Interviewer: The site combines nonpolar patches on a helix and a sheet with an exposed strand edge and scattered charges. How does a nanobody cover the greasy parts while satisfying the polar ones? The target is a subunit of the archaeal KEOPS complex.

Its sequence is: MPEYSAEIRIFFSSEEEAEIALKAVSLELGQEFERNSKSSAGVEGSSVLLKVVAENATALKASVNSYLKLIGLTYDILGGNSYG

The starting nanobody is: QVQLVESGGGSVQAGGSLRLSCAASGTISKLRVFGWFRQAPGKEREGVAALNNLNGRGYYADSVKGRFTVSLDNAKNTVYLQMNSLKPEDTALYYCAASRWLELNYDHLDVMQYWGQGTQVTVSA

This is the structural model for those sequences.
């Protein structure tokens, strides 16, 4: 009960786009806030799967927010401005 | 199916250098991380260095920073560990490892999916 976790799946239009997003997330490797959490990521089909385990809720929120911001920036770069 | 084969181990005197090689073969197109680990007699296996294959950055344990360098030759699918200024405490069995799953901190063994057999490095005083 003393740890907090999240698993997040983000869907993209293609495996290529998911791979680019994974590369963007990899830029956070070794960041100071990760001392209070463990993070891993992979691509399944056209999705990125993120897994985060943290010592407390504040650390979990910080890690998840950082990764989602990076994925959002990737989406903008890929020209993902087509909203349905 | 991924196979990792280490080579380049041996005996050297303190202050010497060795370069370890890890040849990867099989279904290697999605390998995200390569790692070098070591295990001394009576101790737990520990992370030494890692290469993030997505951004090309190397990461190092504090005990080896400035002395060891990890690199990749994509044409040969071979990861290297250049070890300089070797010390007796670097004596260990060195393993190459790899994963299709990206670990965002280098010293987490639990994401490594493929391991080599190990190559012995012995550093005498």

Designer: All structures and binding changes here are a model's predictions for each variant, not measurements. Numbering runs sequentially along each chain, without an antibody scheme.

Initially, the binder's K30 and R32 in CDR1 form salt bridges with target E19, and K30 also with E15. CDR2 leans on the helix carrying target L22. CDR3 hydrogen-bonds to the strand edge, backbone to backbone, and its D110 pairs with target K38.

Interviewer: The first step changes W to Q at position 101, in CDR3. What happens?

Designer: The tryptophan lies across target S40, A41, G42, L49 and K51. The substitution is disfavored by the calculation, and the model cannot place the variant with confidence. Glutamine probably lacks the breadth to cover that sheet.

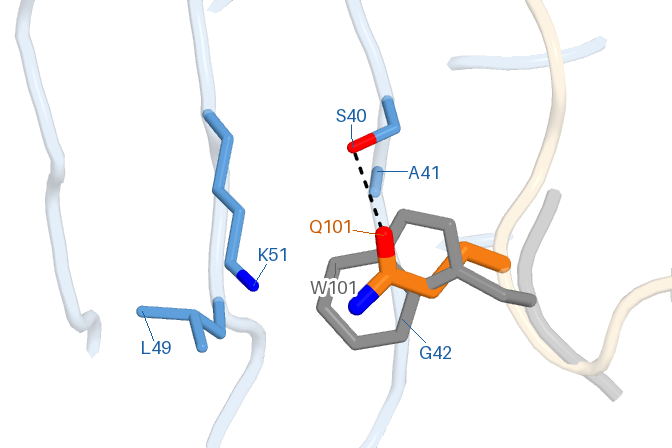
W to Q at position 101 near target S40, G42, L49 and K51, with the old side chain gray, the new one orange and target residues blue. Only one of the repeated predictions is pictured each time, with dashes for its possible hydrogen bonds; some don't hold up in repeat predictions, and the text doesn't count them.

Interviewer: And E to V at position 103, also in CDR3?

Designer: The glutamate only grazes target S39 and S40. The prediction is essentially unchanged, so the starting design remains the running best. Valine just brushes S39, suggesting that neither side chain contributes much.

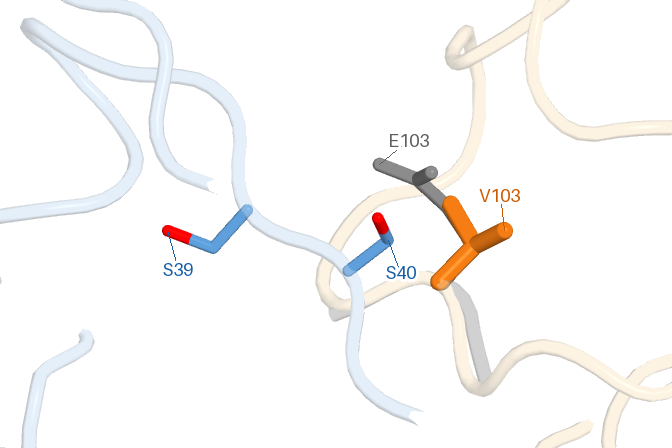
E to V at position 103, beside target S39 and S40.

Interviewer: What about L to I at position 102?

Designer: This CDR3 leucine rests against target L22 and S26, and its backbone bonds to that of A41. The variant is predicted to bind more tightly and becomes the running best. Isoleucine keeps the bond and packs against L22 and A41, while binder R32 gains contact with target V43. Branching close to the backbone may suit this strand-like stretch, provided the side chain is large and nonpolar.

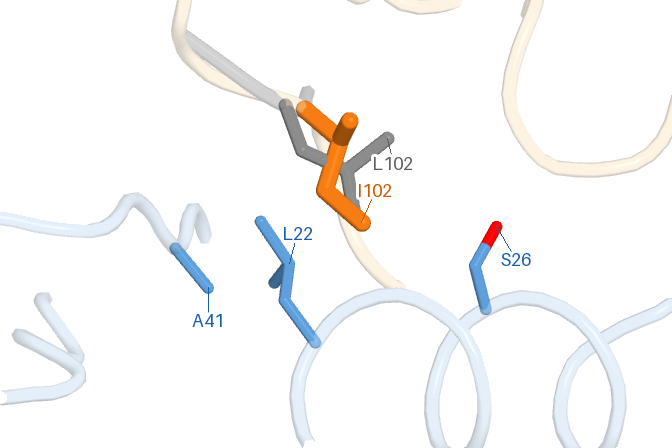
L to I at position 102, with target L22, S26 and A41.

Interviewer: Next is N to E at position 105, in CDR3.

Designer: The asparagine hydrogen-bonds to the backbone of target S37 and S39. The calculation has no real preference, so asparagine stays. Glutamate bonds to target S37, S39 and Y67 and lies against F33 and K38. The cost of partly burying a charge may cancel those gains.

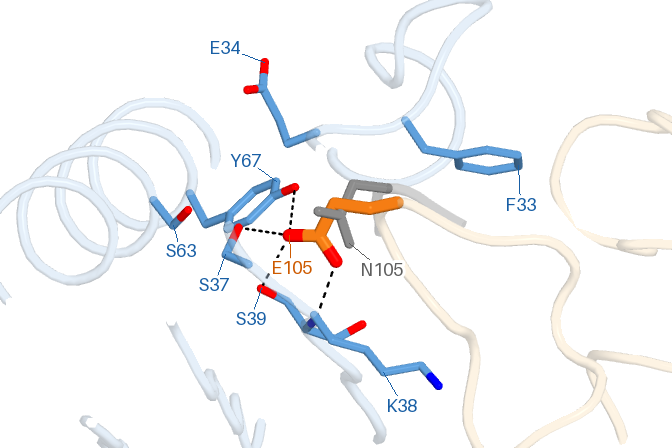
N to E at position 105, among target F33, S37, K38, S39 and Y67.

Interviewer: How does I to Q at position 102 fare?

Designer: Isoleucine sits against target L22 and A41. Its replacement underperforms in silico. Glutamine retains the backbone bond and adds a hydrogen bond to target S26, but the packing disappears. A polar contact seems a poor trade for nonpolar cover here.

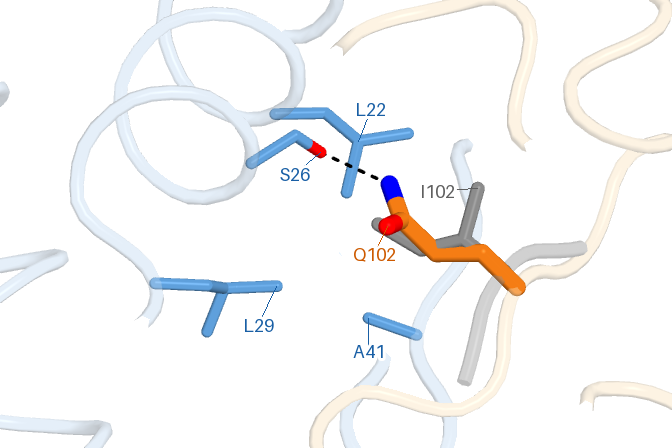
I to Q at position 102, near target L22, S26 and A41.

Interviewer: In CDR2, what does R to K at position 57 do?

Designer: The arginine skims target L29, G30 and Q31. Predicted binding is about the same, and the substitution is not kept. Lysine finds no lasting contact, and there was probably little to lose.

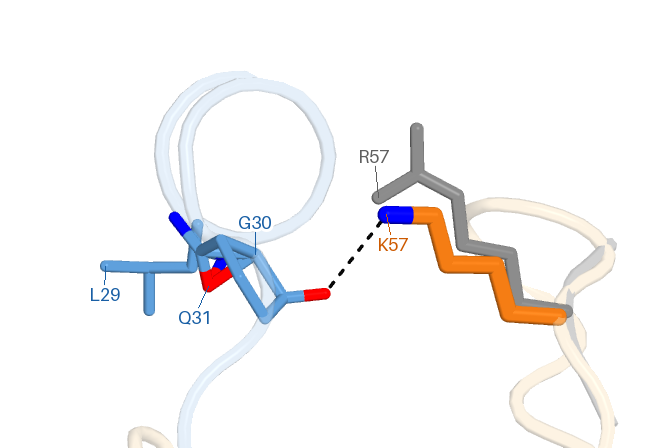
R to K at position 57, beside target L29, G30 and Q31.

Interviewer: And L to R at position 54, in the same loop?

Designer: In the running best, this leucine meets target L22 and S26 on the helix. The variant is predicted to bind more weakly. Arginine makes no stable contact, binder I102 loses target L22, and binder L104 shifts from target L29 toward V25 and S26. Removing one nonpolar contact apparently unsettles its neighbors.

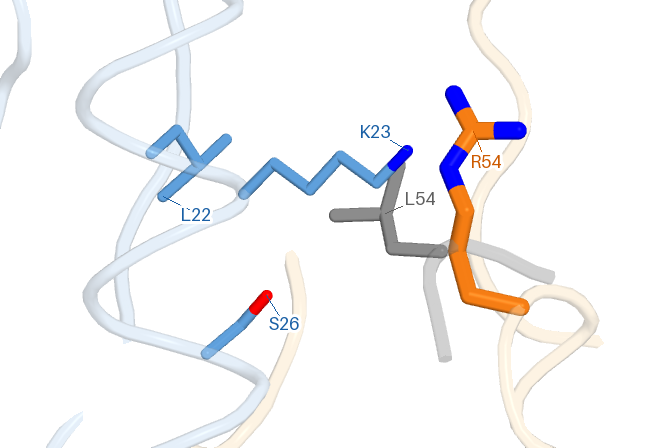
L to R at position 54, with target L22, K23 and S26.

Interviewer: Suppose it is L to I at position 54 instead.

Designer: Again the starting point is leucine against target L22 and S26. The calculation disfavors the swap. Isoleucine touches S26 and L27 but misses L22, so shape seems to matter as well as greasiness.

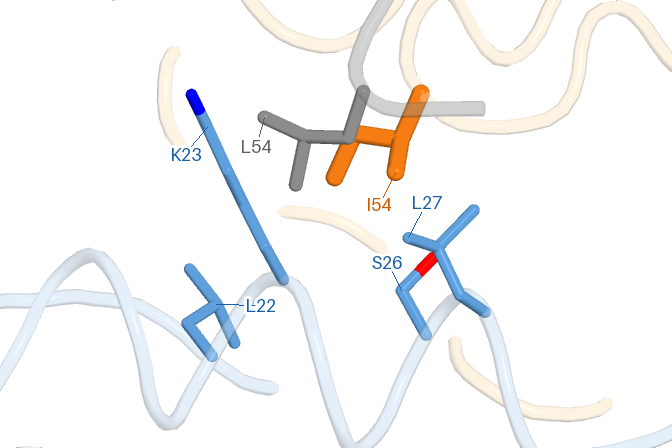
L to I at position 54, near target L22, S26 and L27.

Interviewer: The next step is I to T at position 102.

Designer: That replaces the side chain packed against target L22 and A41, and it underperforms in silico. Only the backbone bond to A41 survives. Threonine branches like isoleucine but is shorter and more polar, so branching alone appears insufficient.

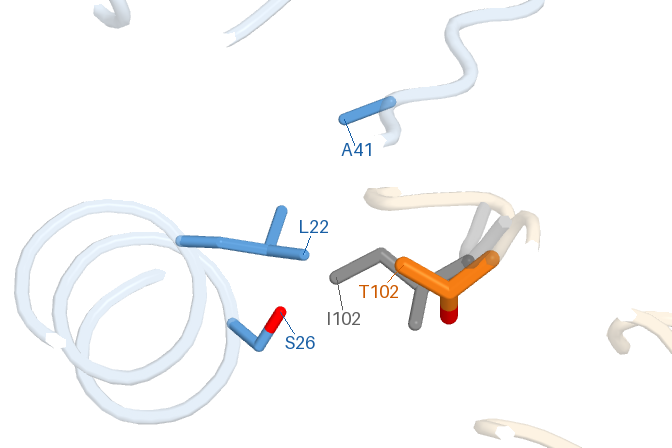
I to T at position 102, with target L22, S26 and A41.

Interviewer: What comes of N to H at position 105?

Designer: Asparagine bonds to the target backbone at S37 and S39. With histidine, weaker binding is predicted. The ring contacts target S37 and K38 and bonds to their backbone, but the S39 bond goes, and binder L104 loses target A41. Asparagine and glutamate both reach S39, which may be the link that matters.

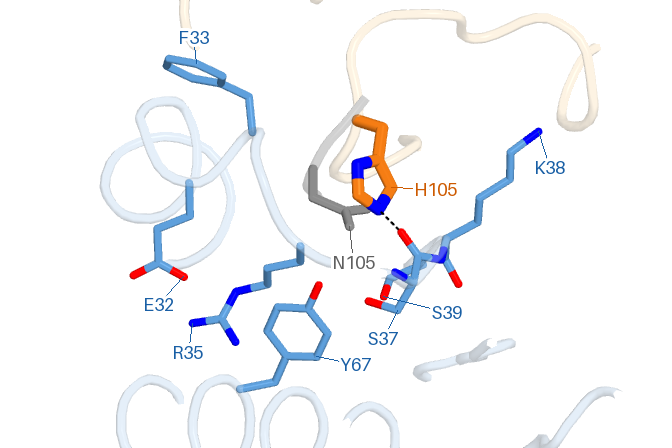
N to H at position 105, beside target S37, K38 and S39.

Interviewer: And L to A at position 54?

Designer: The leucine covers target L22 and S26, and trimming it is disfavored by the calculation. Alanine hardly reaches target K23, S26 and L27. Like arginine and isoleucine, it leaves L22 untouched, a plausible common cause. Leucine stays.

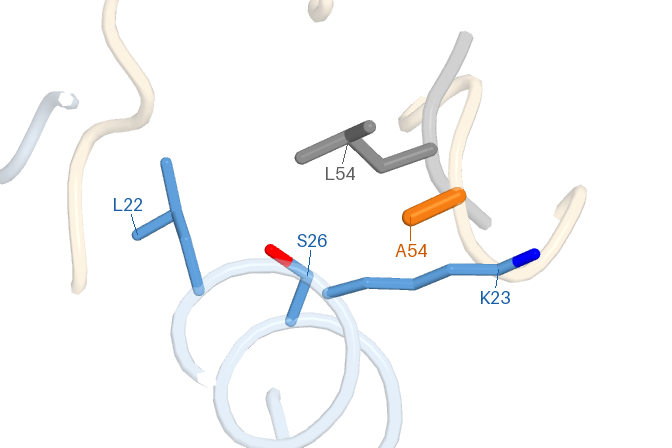
L to A at position 54, near target L22, K23 and S26.

Interviewer: Back in CDR3, what about L to I at position 104?

Designer: This leucine nestles among target L29, S39, S40, A41 and Y67, with a backbone bond to S39. The two perform alike in silico, so the running best stands. Isoleucine keeps the bond and most of the packing, trading target S40 for V25. The pocket seems to accept either shape.

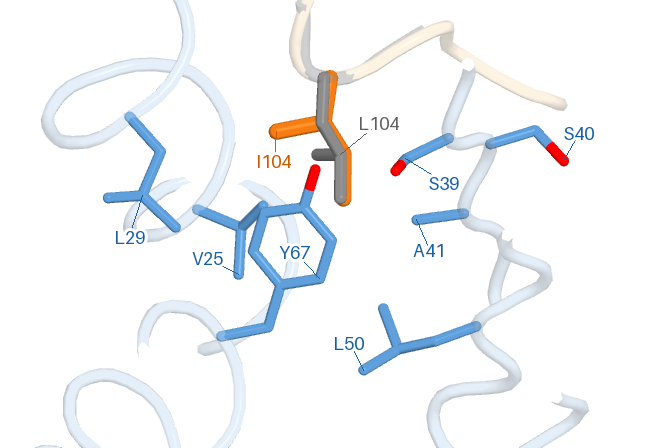
L to I at position 104, among target V25, L29, S39, A41 and Y67.

Interviewer: How about I to P at position 102?

Designer: Besides packing against target L22 and A41, isoleucine bonds to the A41 backbone. The variant is predicted to bind far more weakly, and no reliable binding arrangement emerges. Proline has no amide hydrogen and constrains the chain, which likely disrupts pairing with the strand.

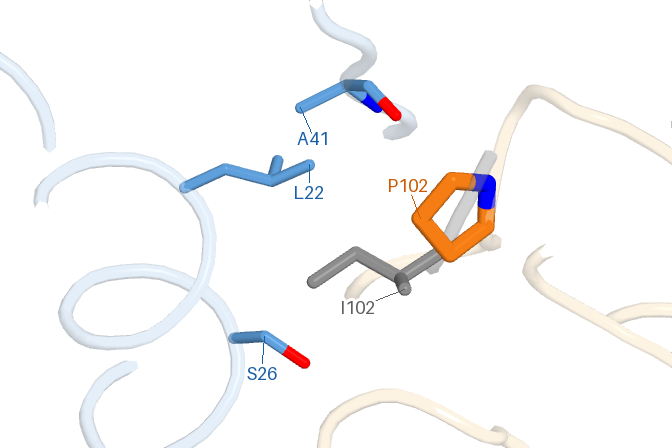
I to P at position 102, with target L22, S26 and A41.

Interviewer: Then comes Y to G at position 106, in CDR3.

Designer: The tyrosine makes only glancing contact with target E32, R35 and K38. Glycine outperforms it in silico and joins I102 in the running best. It scarcely touches target F33, so contacts do not explain the gain. Extra backbone freedom may help the loop settle.

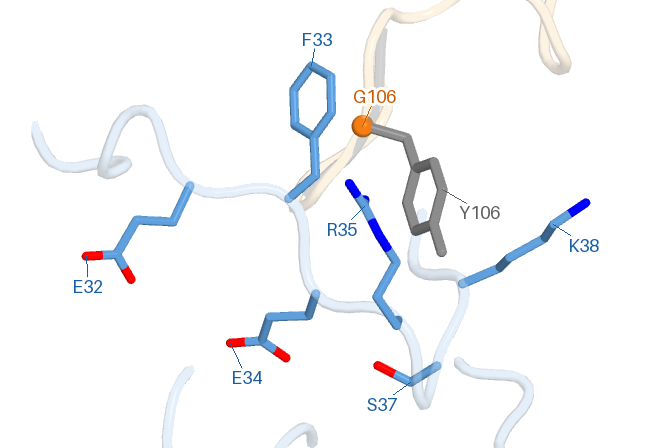
Y to G at position 106, near target E32, F33, R35 and K38.

Interviewer: On that background, what does W to Q at position 101 do?

Designer: Tryptophan still spans target S40, A41, G42, L49 and K51. The variant underperforms in silico. Glutamine contacts only A41, which supports the idea that broad coverage matters.

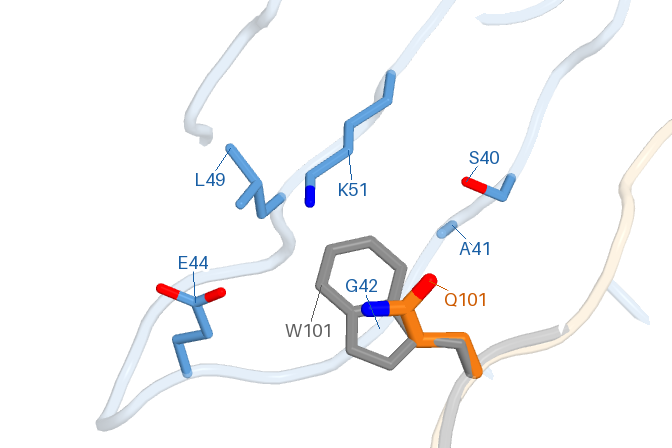
W to Q at position 101, with target S40, A41, G42, L49 and K51.

Interviewer: And E to L at position 103?

Designer: The glutamate now lightly brushes target L29, S39 and S40. The substitution is favored by the calculation and enters the running best. Leucine packs against target F33, and binder N105 now bonds to target S39 through its own backbone. The shorter valine made no such F33 contact in an earlier background, so reach probably matters more than removing the charge.

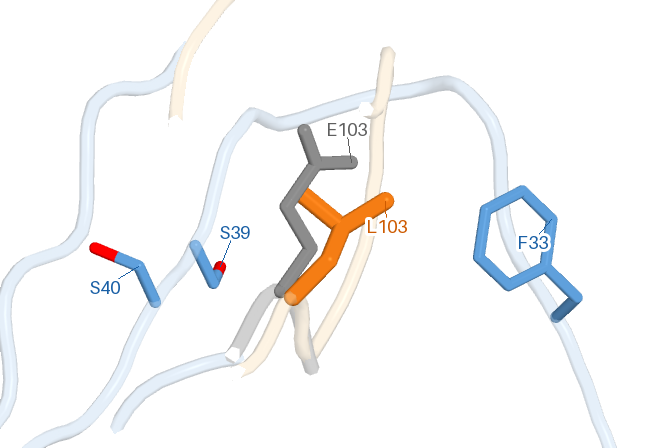
E to L at position 103, beside target F33, S39 and S40.

Interviewer: What happens with W to F at position 101?

Designer: Tryptophan covers the same sheet patch, target S40 to G42 plus L49 and K51. Predicted binding is far weaker. Phenylalanine touches all the same residues, while binder N55 in CDR2 loses contacts with target S26 and L27. Local contacts do not explain so large a drop, though the smaller ring may seat the nanobody less well.

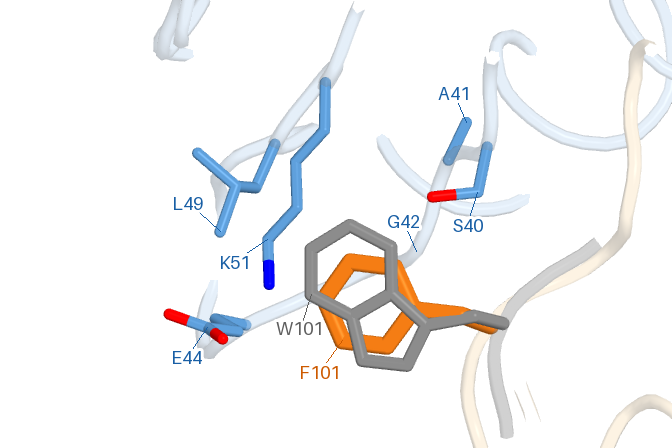
W to F at position 101, over target S40, G42, L49 and K51.

Interviewer: And W to Q at position 101, now with L103 present?

Designer: The tryptophan's partners are unchanged, and the calculation strongly disfavors replacing it. Glutamine hydrogen-bonds to target S40 and touches A41, but leaves G42, L49 and K51. Binder N55 also loses target L27. The gains elsewhere apparently cannot make up for the missing ring.

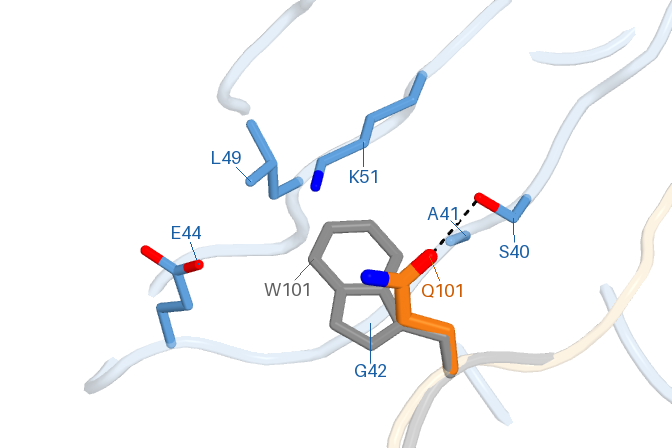
W to Q at position 101, near target S40, A41, L49 and K51.

Interviewer: Which design comes out best overall?

Designer: The one carrying I102, L103 and G106. It is predicted to bind far more tightly than the start, and its interface is modelled with confidence.

Its sequence is: QVQLVESGGGSVQAGGSLRLSCAASGTISKLRVFGWFRQAPGKEREGVAALNNLNGRGYYADSVKGRFTVSLDNAKNTVYLQMNSLKPEDTALYYCAASRWILLNGDHLDVMQYWGQGTQVTVSA

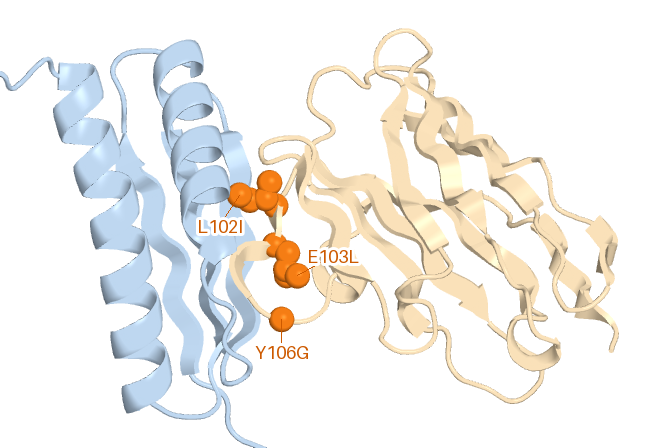
The whole final complex, with the target pale blue, the binder pale orange and side chains that differ from the start as orange spheres.

Interviewer: So what does this target want from a binder?

Designer: The predictions favor a CDR3 that pairs with the target backbone at S39 and A41 while laying nonpolar side chains alongside. That means tryptophan at binder position 101 over the sheet, isoleucine at 102 against target L22, leucine at 103 reaching target F33, and leucine or isoleucine at 104 by target L29 and Y67. Position 105 suits asparagine or glutamate bonding to target S39, and 106 does better as glycine than tyrosine.

In CDR2, they favor leucine at 54 against target L22, while 57 accepts arginine or lysine. The salt bridges from binder K30, R32 and D110 persist, though no step tests them. The predictions argue against smaller residues at 101, polar residues or proline at 102, histidine at 105, and substitutions at 54 that give up target L22.